The target is a bAvd family protein of a diversity-generating retroelement from Bacteroidota, and the sequence used here may be one domain of it.

Target sequence: MDFRNLYAYQKSFELAMEIFELSKIFPKEEKYSLTDQVRRSSRSVCGNIAEAYRKRIYPNHFISKLTDSDAENSETNVWLEFALKCDYISKDSYDALLLKNIEIGKLINYMVSNPQKFGCVVGHSPKTETETEN

The binder is a nanobody of 118 residues, numbered sequentially along the chain and not by an antibody scheme.

Starting design: QVQLVESGGGLVQPGGSLRLSCAASGFTFSNYYMNWYRQVPGQGLEWVTSISTKGYTFYADSVKGRFTVSRDNPKSTVSLQMNSLKPEDTGVYYCMAGKGFTPPNEHWGQGTQVTVSS

The site is mostly helical, taking in the target's R4 to E18 and a second stretch around L107. It mixes aromatic and aliphatic side chains (Y7, Y9, F13, M17) with polar and charged ones (Q10, K11, E14, E18). The nanobody meets it with all three CDRs and some framework residues. Every structure and every statement about binding here comes from computation, and none from measurement.

The first variant substitutes F to V at position 58, in CDR2. Its predicted affinity is severely compromised relative to the starting design. The binder's F58 rests against the target's Y9, Q10 and F13, and with valine no reliable pose emerges. A short, branched side chain probably cannot cover the surface that the ring does.

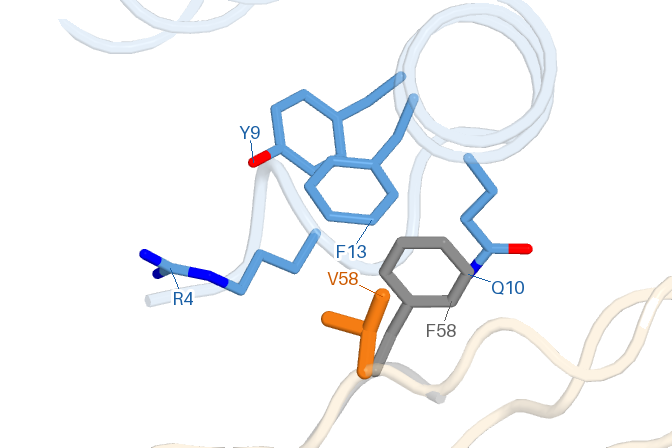
F to V at position 58, overlaid on the earlier pose near R4, Y9, Q10 and F13, with the old side chain gray, the new one orange and target residues blue. Here and below, any dashes link polar atoms that lie close in one sampled model; some don't hold up in repeat predictions, and the text doesn't count them.

Also in CDR2, K to N at position 54 is modelled as an essentially affinity-neutral change. The lysine lies against the target's E14 and E18, forming a backbone hydrogen bond to E14 and a salt bridge with E18, but it also sits near the like charge of the target's K100. Asparagine hydrogen bonds to both glutamates. Those bonds and the relief of repulsion may offset the lost salt bridge. The starting design remains the running best.

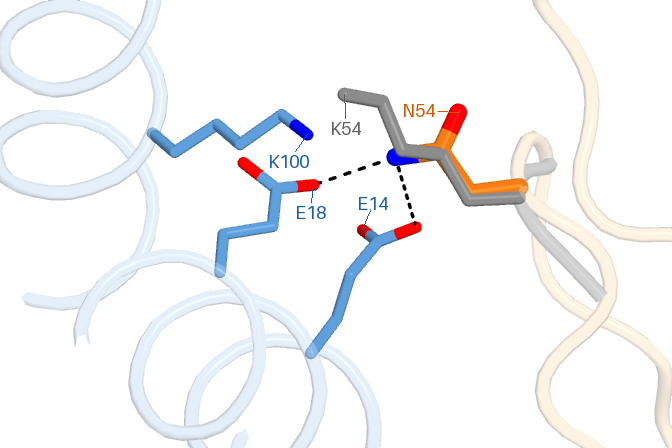
K to N at position 54, with the target's E14, E18 and K100.

Following G to R at position 100, in CDR3, predicted affinity turns out far lower. The glycine only grazes the target's Y7, K11 and L107, and the arginine variant cannot be placed with confidence. There may be too little room for a long side chain, particularly a positive one near K11.

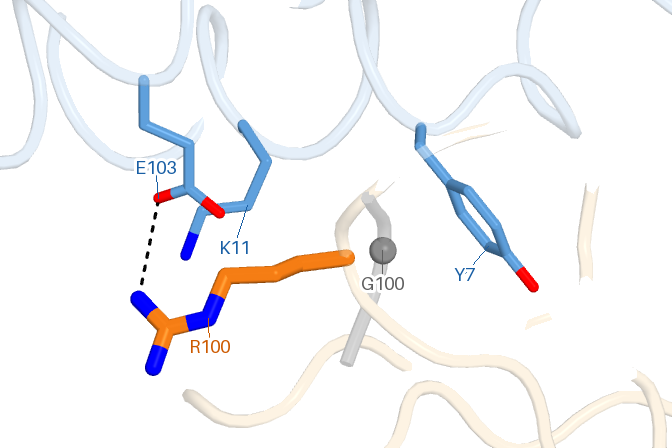
G to R at position 100, with the target's Y7, K11 and E103.

For S to E at position 50, in CDR2, computed affinity is badly compromised. The serine hydrogen bonds to the target's Q10, while glutamate leaves the complex without a dependable pose. A larger, charged group plausibly does not fit where a small hydroxyl does.

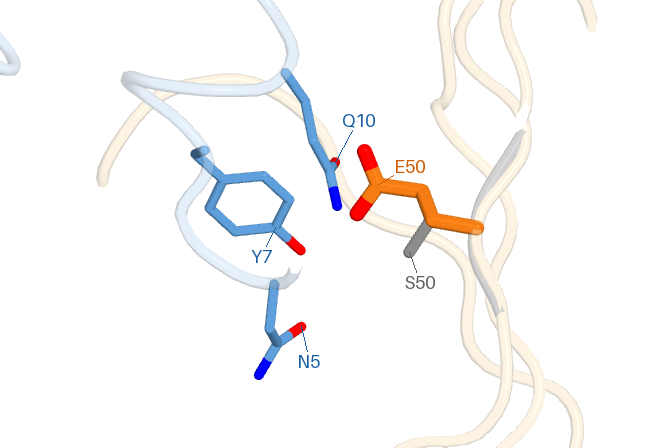
S to E at position 50, overlaid on the earlier pose near the target's N5, Y7 and Q10.

Nearby, S to R at position 52 is predicted to be a strongly affinity-reducing change. This serine hydrogen bonds to the target's E14. Arginine could in principle pair with that glutamate, yet no convincing complex forms, which suggests that size matters more here than complementary charge.

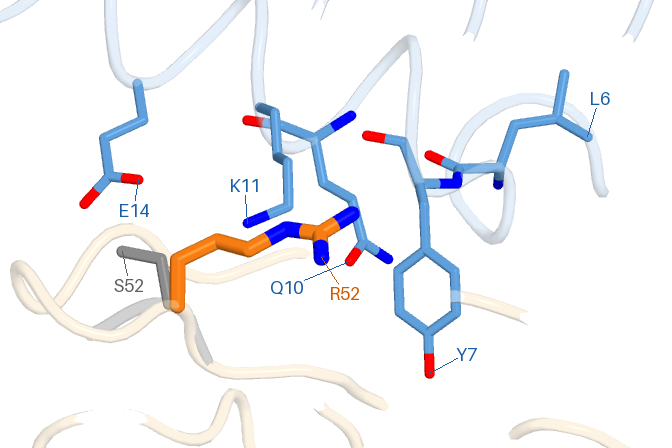
S to R at position 52, overlaid on the earlier pose near the target's L6, Y7, Q10, K11 and E14.

With N to D at position 35, in CDR1, together with F to T at position 58, expected affinity turns out much lower. The binder's N35 only brushes the target's Y7, whereas F58 covers Y9, Q10 and F13. The double variant has no trustworthy pose. Losing the ring could be enough, as the valine result suggests, but the two effects cannot be separated.

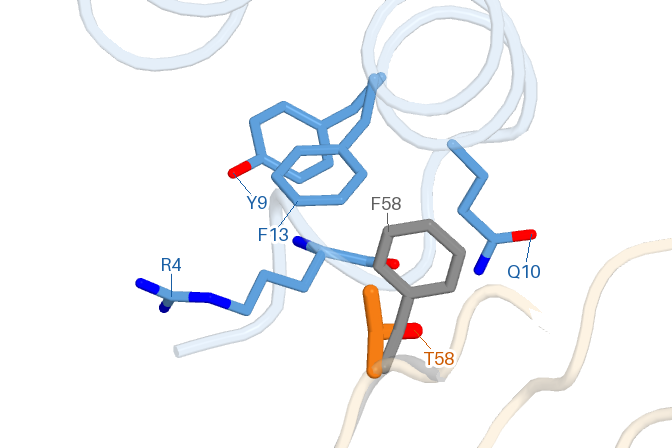
F to T at position 58, overlaid on the earlier pose near the target's R4, Y9, Q10 and F13.

For G to R at position 98, in CDR3, predicted affinity is improved. Glycine hardly reaches the target's Y7, but arginine packs against it, as its long chain and flat guanidinium group are well suited to do. The binder's Y33 also gains packing on Y7 and E14, while its W47 loses a hydrogen bond to N5. Fuller coverage of Y7 likely accounts for the gain, and this variant becomes the running best.

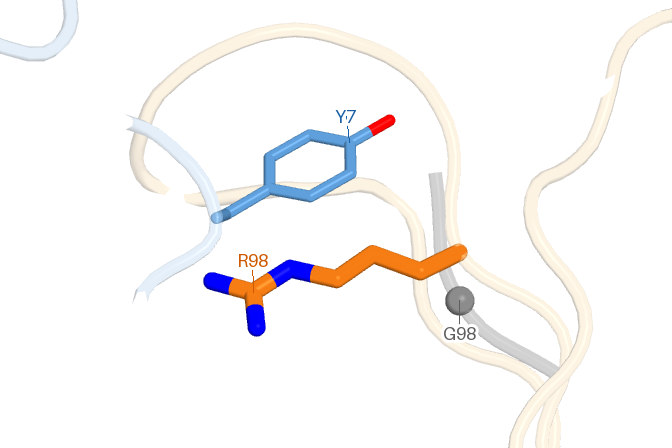
G to R at position 98, with the target's Y7.

On that background, F to E at position 58 is computed to reduce affinity sharply. The phenylalanine's packing on the target's Y9, Q10 and F13 gives way to an uncertain pose. A carboxylate is presumably a poor partner for this largely aromatic patch.

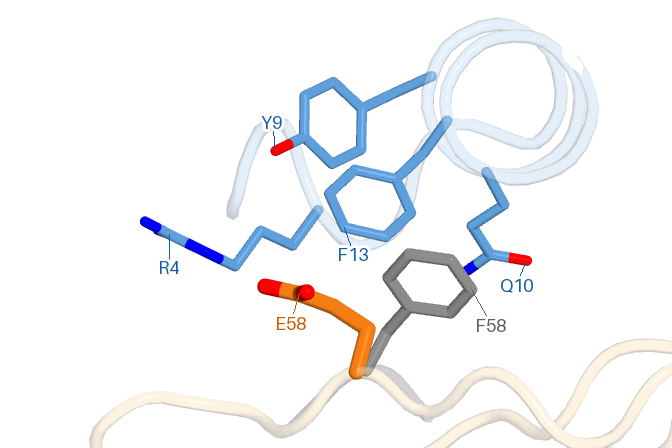
F to E at position 58, overlaid on the earlier pose near the target's R4, Y9, Q10 and F13.

After R to D at position 98, modelled affinity is far lower. Arginine lies against the target's Y7, and with aspartate no reliable arrangement is found. Glycine does support a pose here, so the short, negative side chain probably does harm beyond simply giving up the contact.

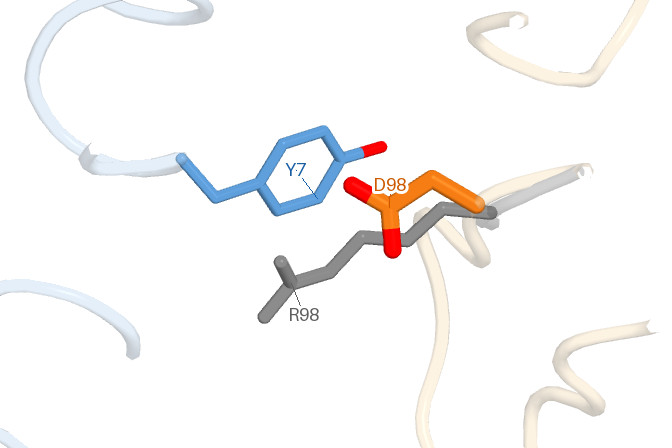
R to D at position 98, overlaid on the earlier pose near the target's Y7.

For Y to V at position 56, in CDR2, predicted affinity is heavily compromised. Tyrosine spans the target's F13, E14 and M17, while valine reaches only F13. Hydrophobic character alone seems insufficient without the breadth of the ring.

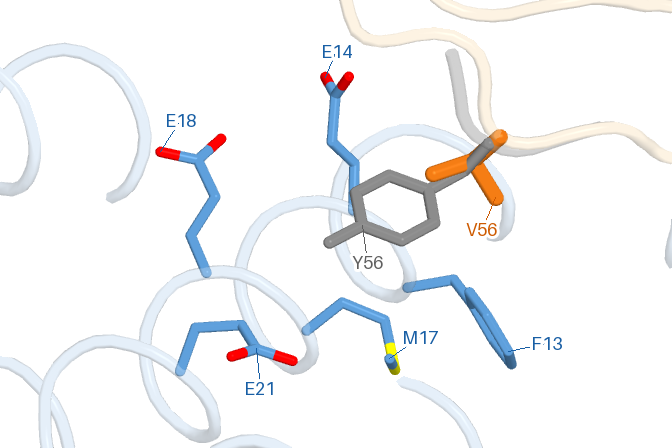
Y to V at position 56, with the target's F13, E14, M17, E18 and E21.

In the modelled complex, F to Y at position 58 is a strongly affinity-reducing change. Tyrosine hydrogen bonds to the target's Q10 backbone and to E14 and packs on both residues, but it gives up phenylalanine's contacts with Y9 and F13. The binder's T53 loses a hydrogen bond to E14, and its K54 loses both backbone bonding and packing there, though it regains the E18 salt bridge. The added hydroxyl appears to draw the ring off its aromatic partners and disturb CDR2's hold on E14.

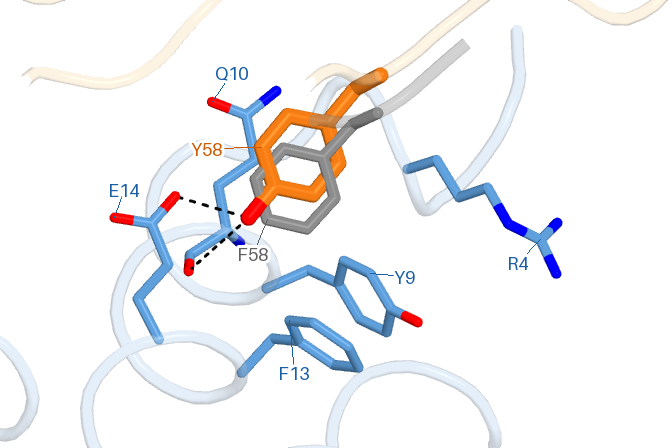
F to Y at position 58, with the target's R4, Y9, Q10, F13 and E14.

Following Y to R at position 33, in CDR1, combined with T to V at position 53, in CDR2, computed affinity is much lower. The binder's Y33 packs on the target's Y7, Q10, K11 and E14 and hydrogen bonds to E14, which T53 binds through both backbone and side chain. The variant yields no credible pose. Each substitution removes a hydroxyl from around E14, so either or both could be responsible.

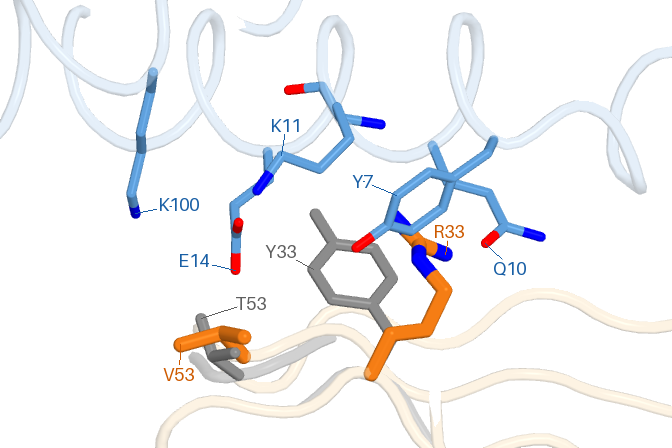
Y to R at position 33 and T to V at position 53, overlaid on the earlier pose near the target's Y7, Q10, K11, E14 and K100.

For K to L at position 54 with N to D at position 105, in CDR3, predicted affinity is improved. Leucine keeps the lysine's backbone hydrogen bond to the target's E14 and its packing on E14 and E18. Neither residue at binder position 105 makes a lasting contact. The contacts therefore do not explain the gain, and neither substitution can be credited alone. Both carry forward into the running best.

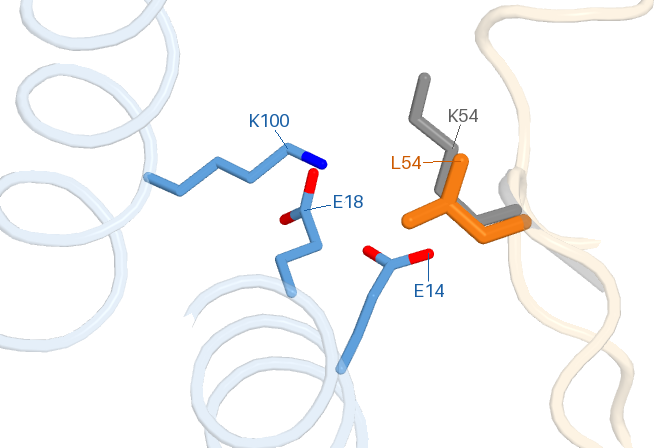
K to L at position 54, with the target's E14, E18 and K100.

Back in CDR3, F to V at position 101 is predicted to be an affinity-enhancing change. Phenylalanine rests on the target's L107 and Y110. Valine keeps L107 and trades Y110 for E103 and K106, so the compact side chain may settle more closely against this helix. The variant becomes the running best.

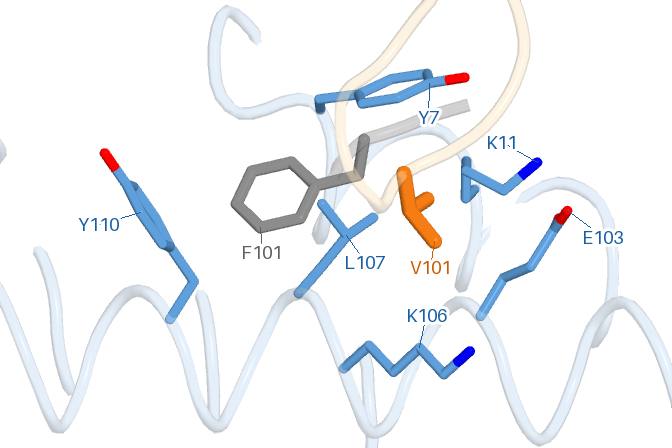
F to V at position 101, with the target's Y7, K11, E103, K106, L107 and Y110.

With Y to M at position 33, expected affinity turns out far lower. Methionine still touches the target's Y7, Q10 and K11, but loses tyrosine's packing and hydrogen bond with E14. The pose shifts, and the binder's G100 loses its backbone hydrogen bond to Y7. The rigid ring and its hydroxyl seem to help hold the whole nanobody in register.

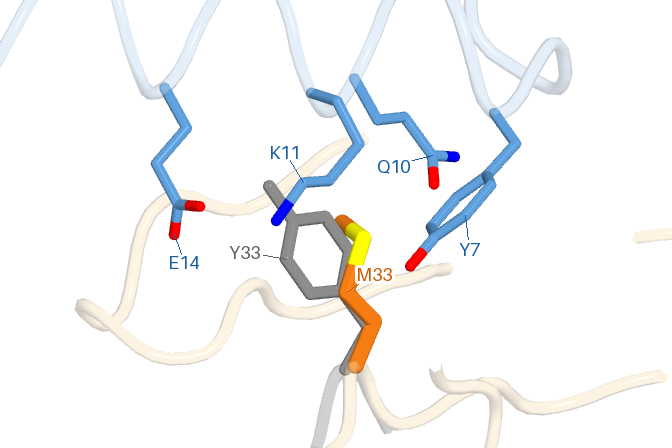
Y to M at position 33, with the target's Y7, Q10, K11 and E14.

The best design overall carries K to L at position 54, G to R at position 98, F to V at position 101 and N to D at position 105. Its interface is modelled with confidence, and its predicted binding is far stronger than that of the starting design.

Final design: QVQLVESGGGLVQPGGSLRLSCAASGFTFSNYYMNWYRQVPGQGLEWVTSISTLGYTFYADSVKGRFTVSRDNPKSTVSLQMNSLKPEDTGVYYCMARKGVTPPDEHWGQGTQVTVSS

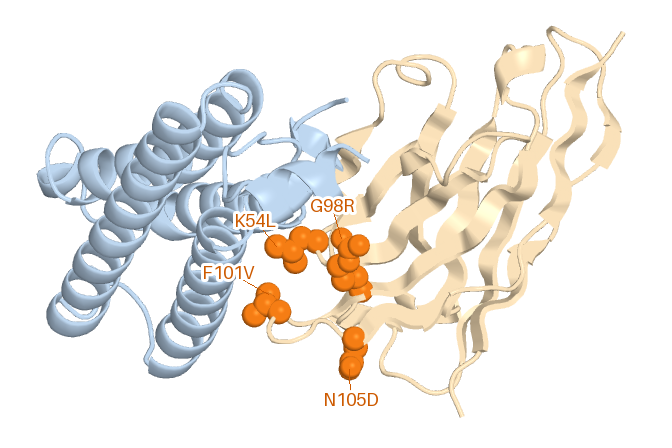
The final complex, with the target pale blue, the binder pale orange and the side chains that differ from the start as orange spheres.

Against this target, the predictions favor three aromatic anchors on the binder: Y33 across the target's Y7, Q10, K11 and E14, Y56 across F13, E14 and M17, and F58 on Y9, Q10 and F13. They favor small hydroxyl side chains alongside these, with the binder's S50 bonding to Q10 and its S52 and T53 bonding to E14. Position 54 is more permissive and needs no positive charge. In CDR3, the preferred pattern is arginine at 98 against the target's Y7, glycine at 100 with its backbone bonded to that same tyrosine, and a compact valine at 101 against E103, K106 and L107.

The predictions argue against replacing the anchor rings with non-aromatic side chains, adding a hydroxyl at position 58, putting larger charged residues at 50, 52 or 100, or placing aspartate at 98. Above all, they favor keeping the aromatic packing and the hydrogen bonds around the target's E14 intact.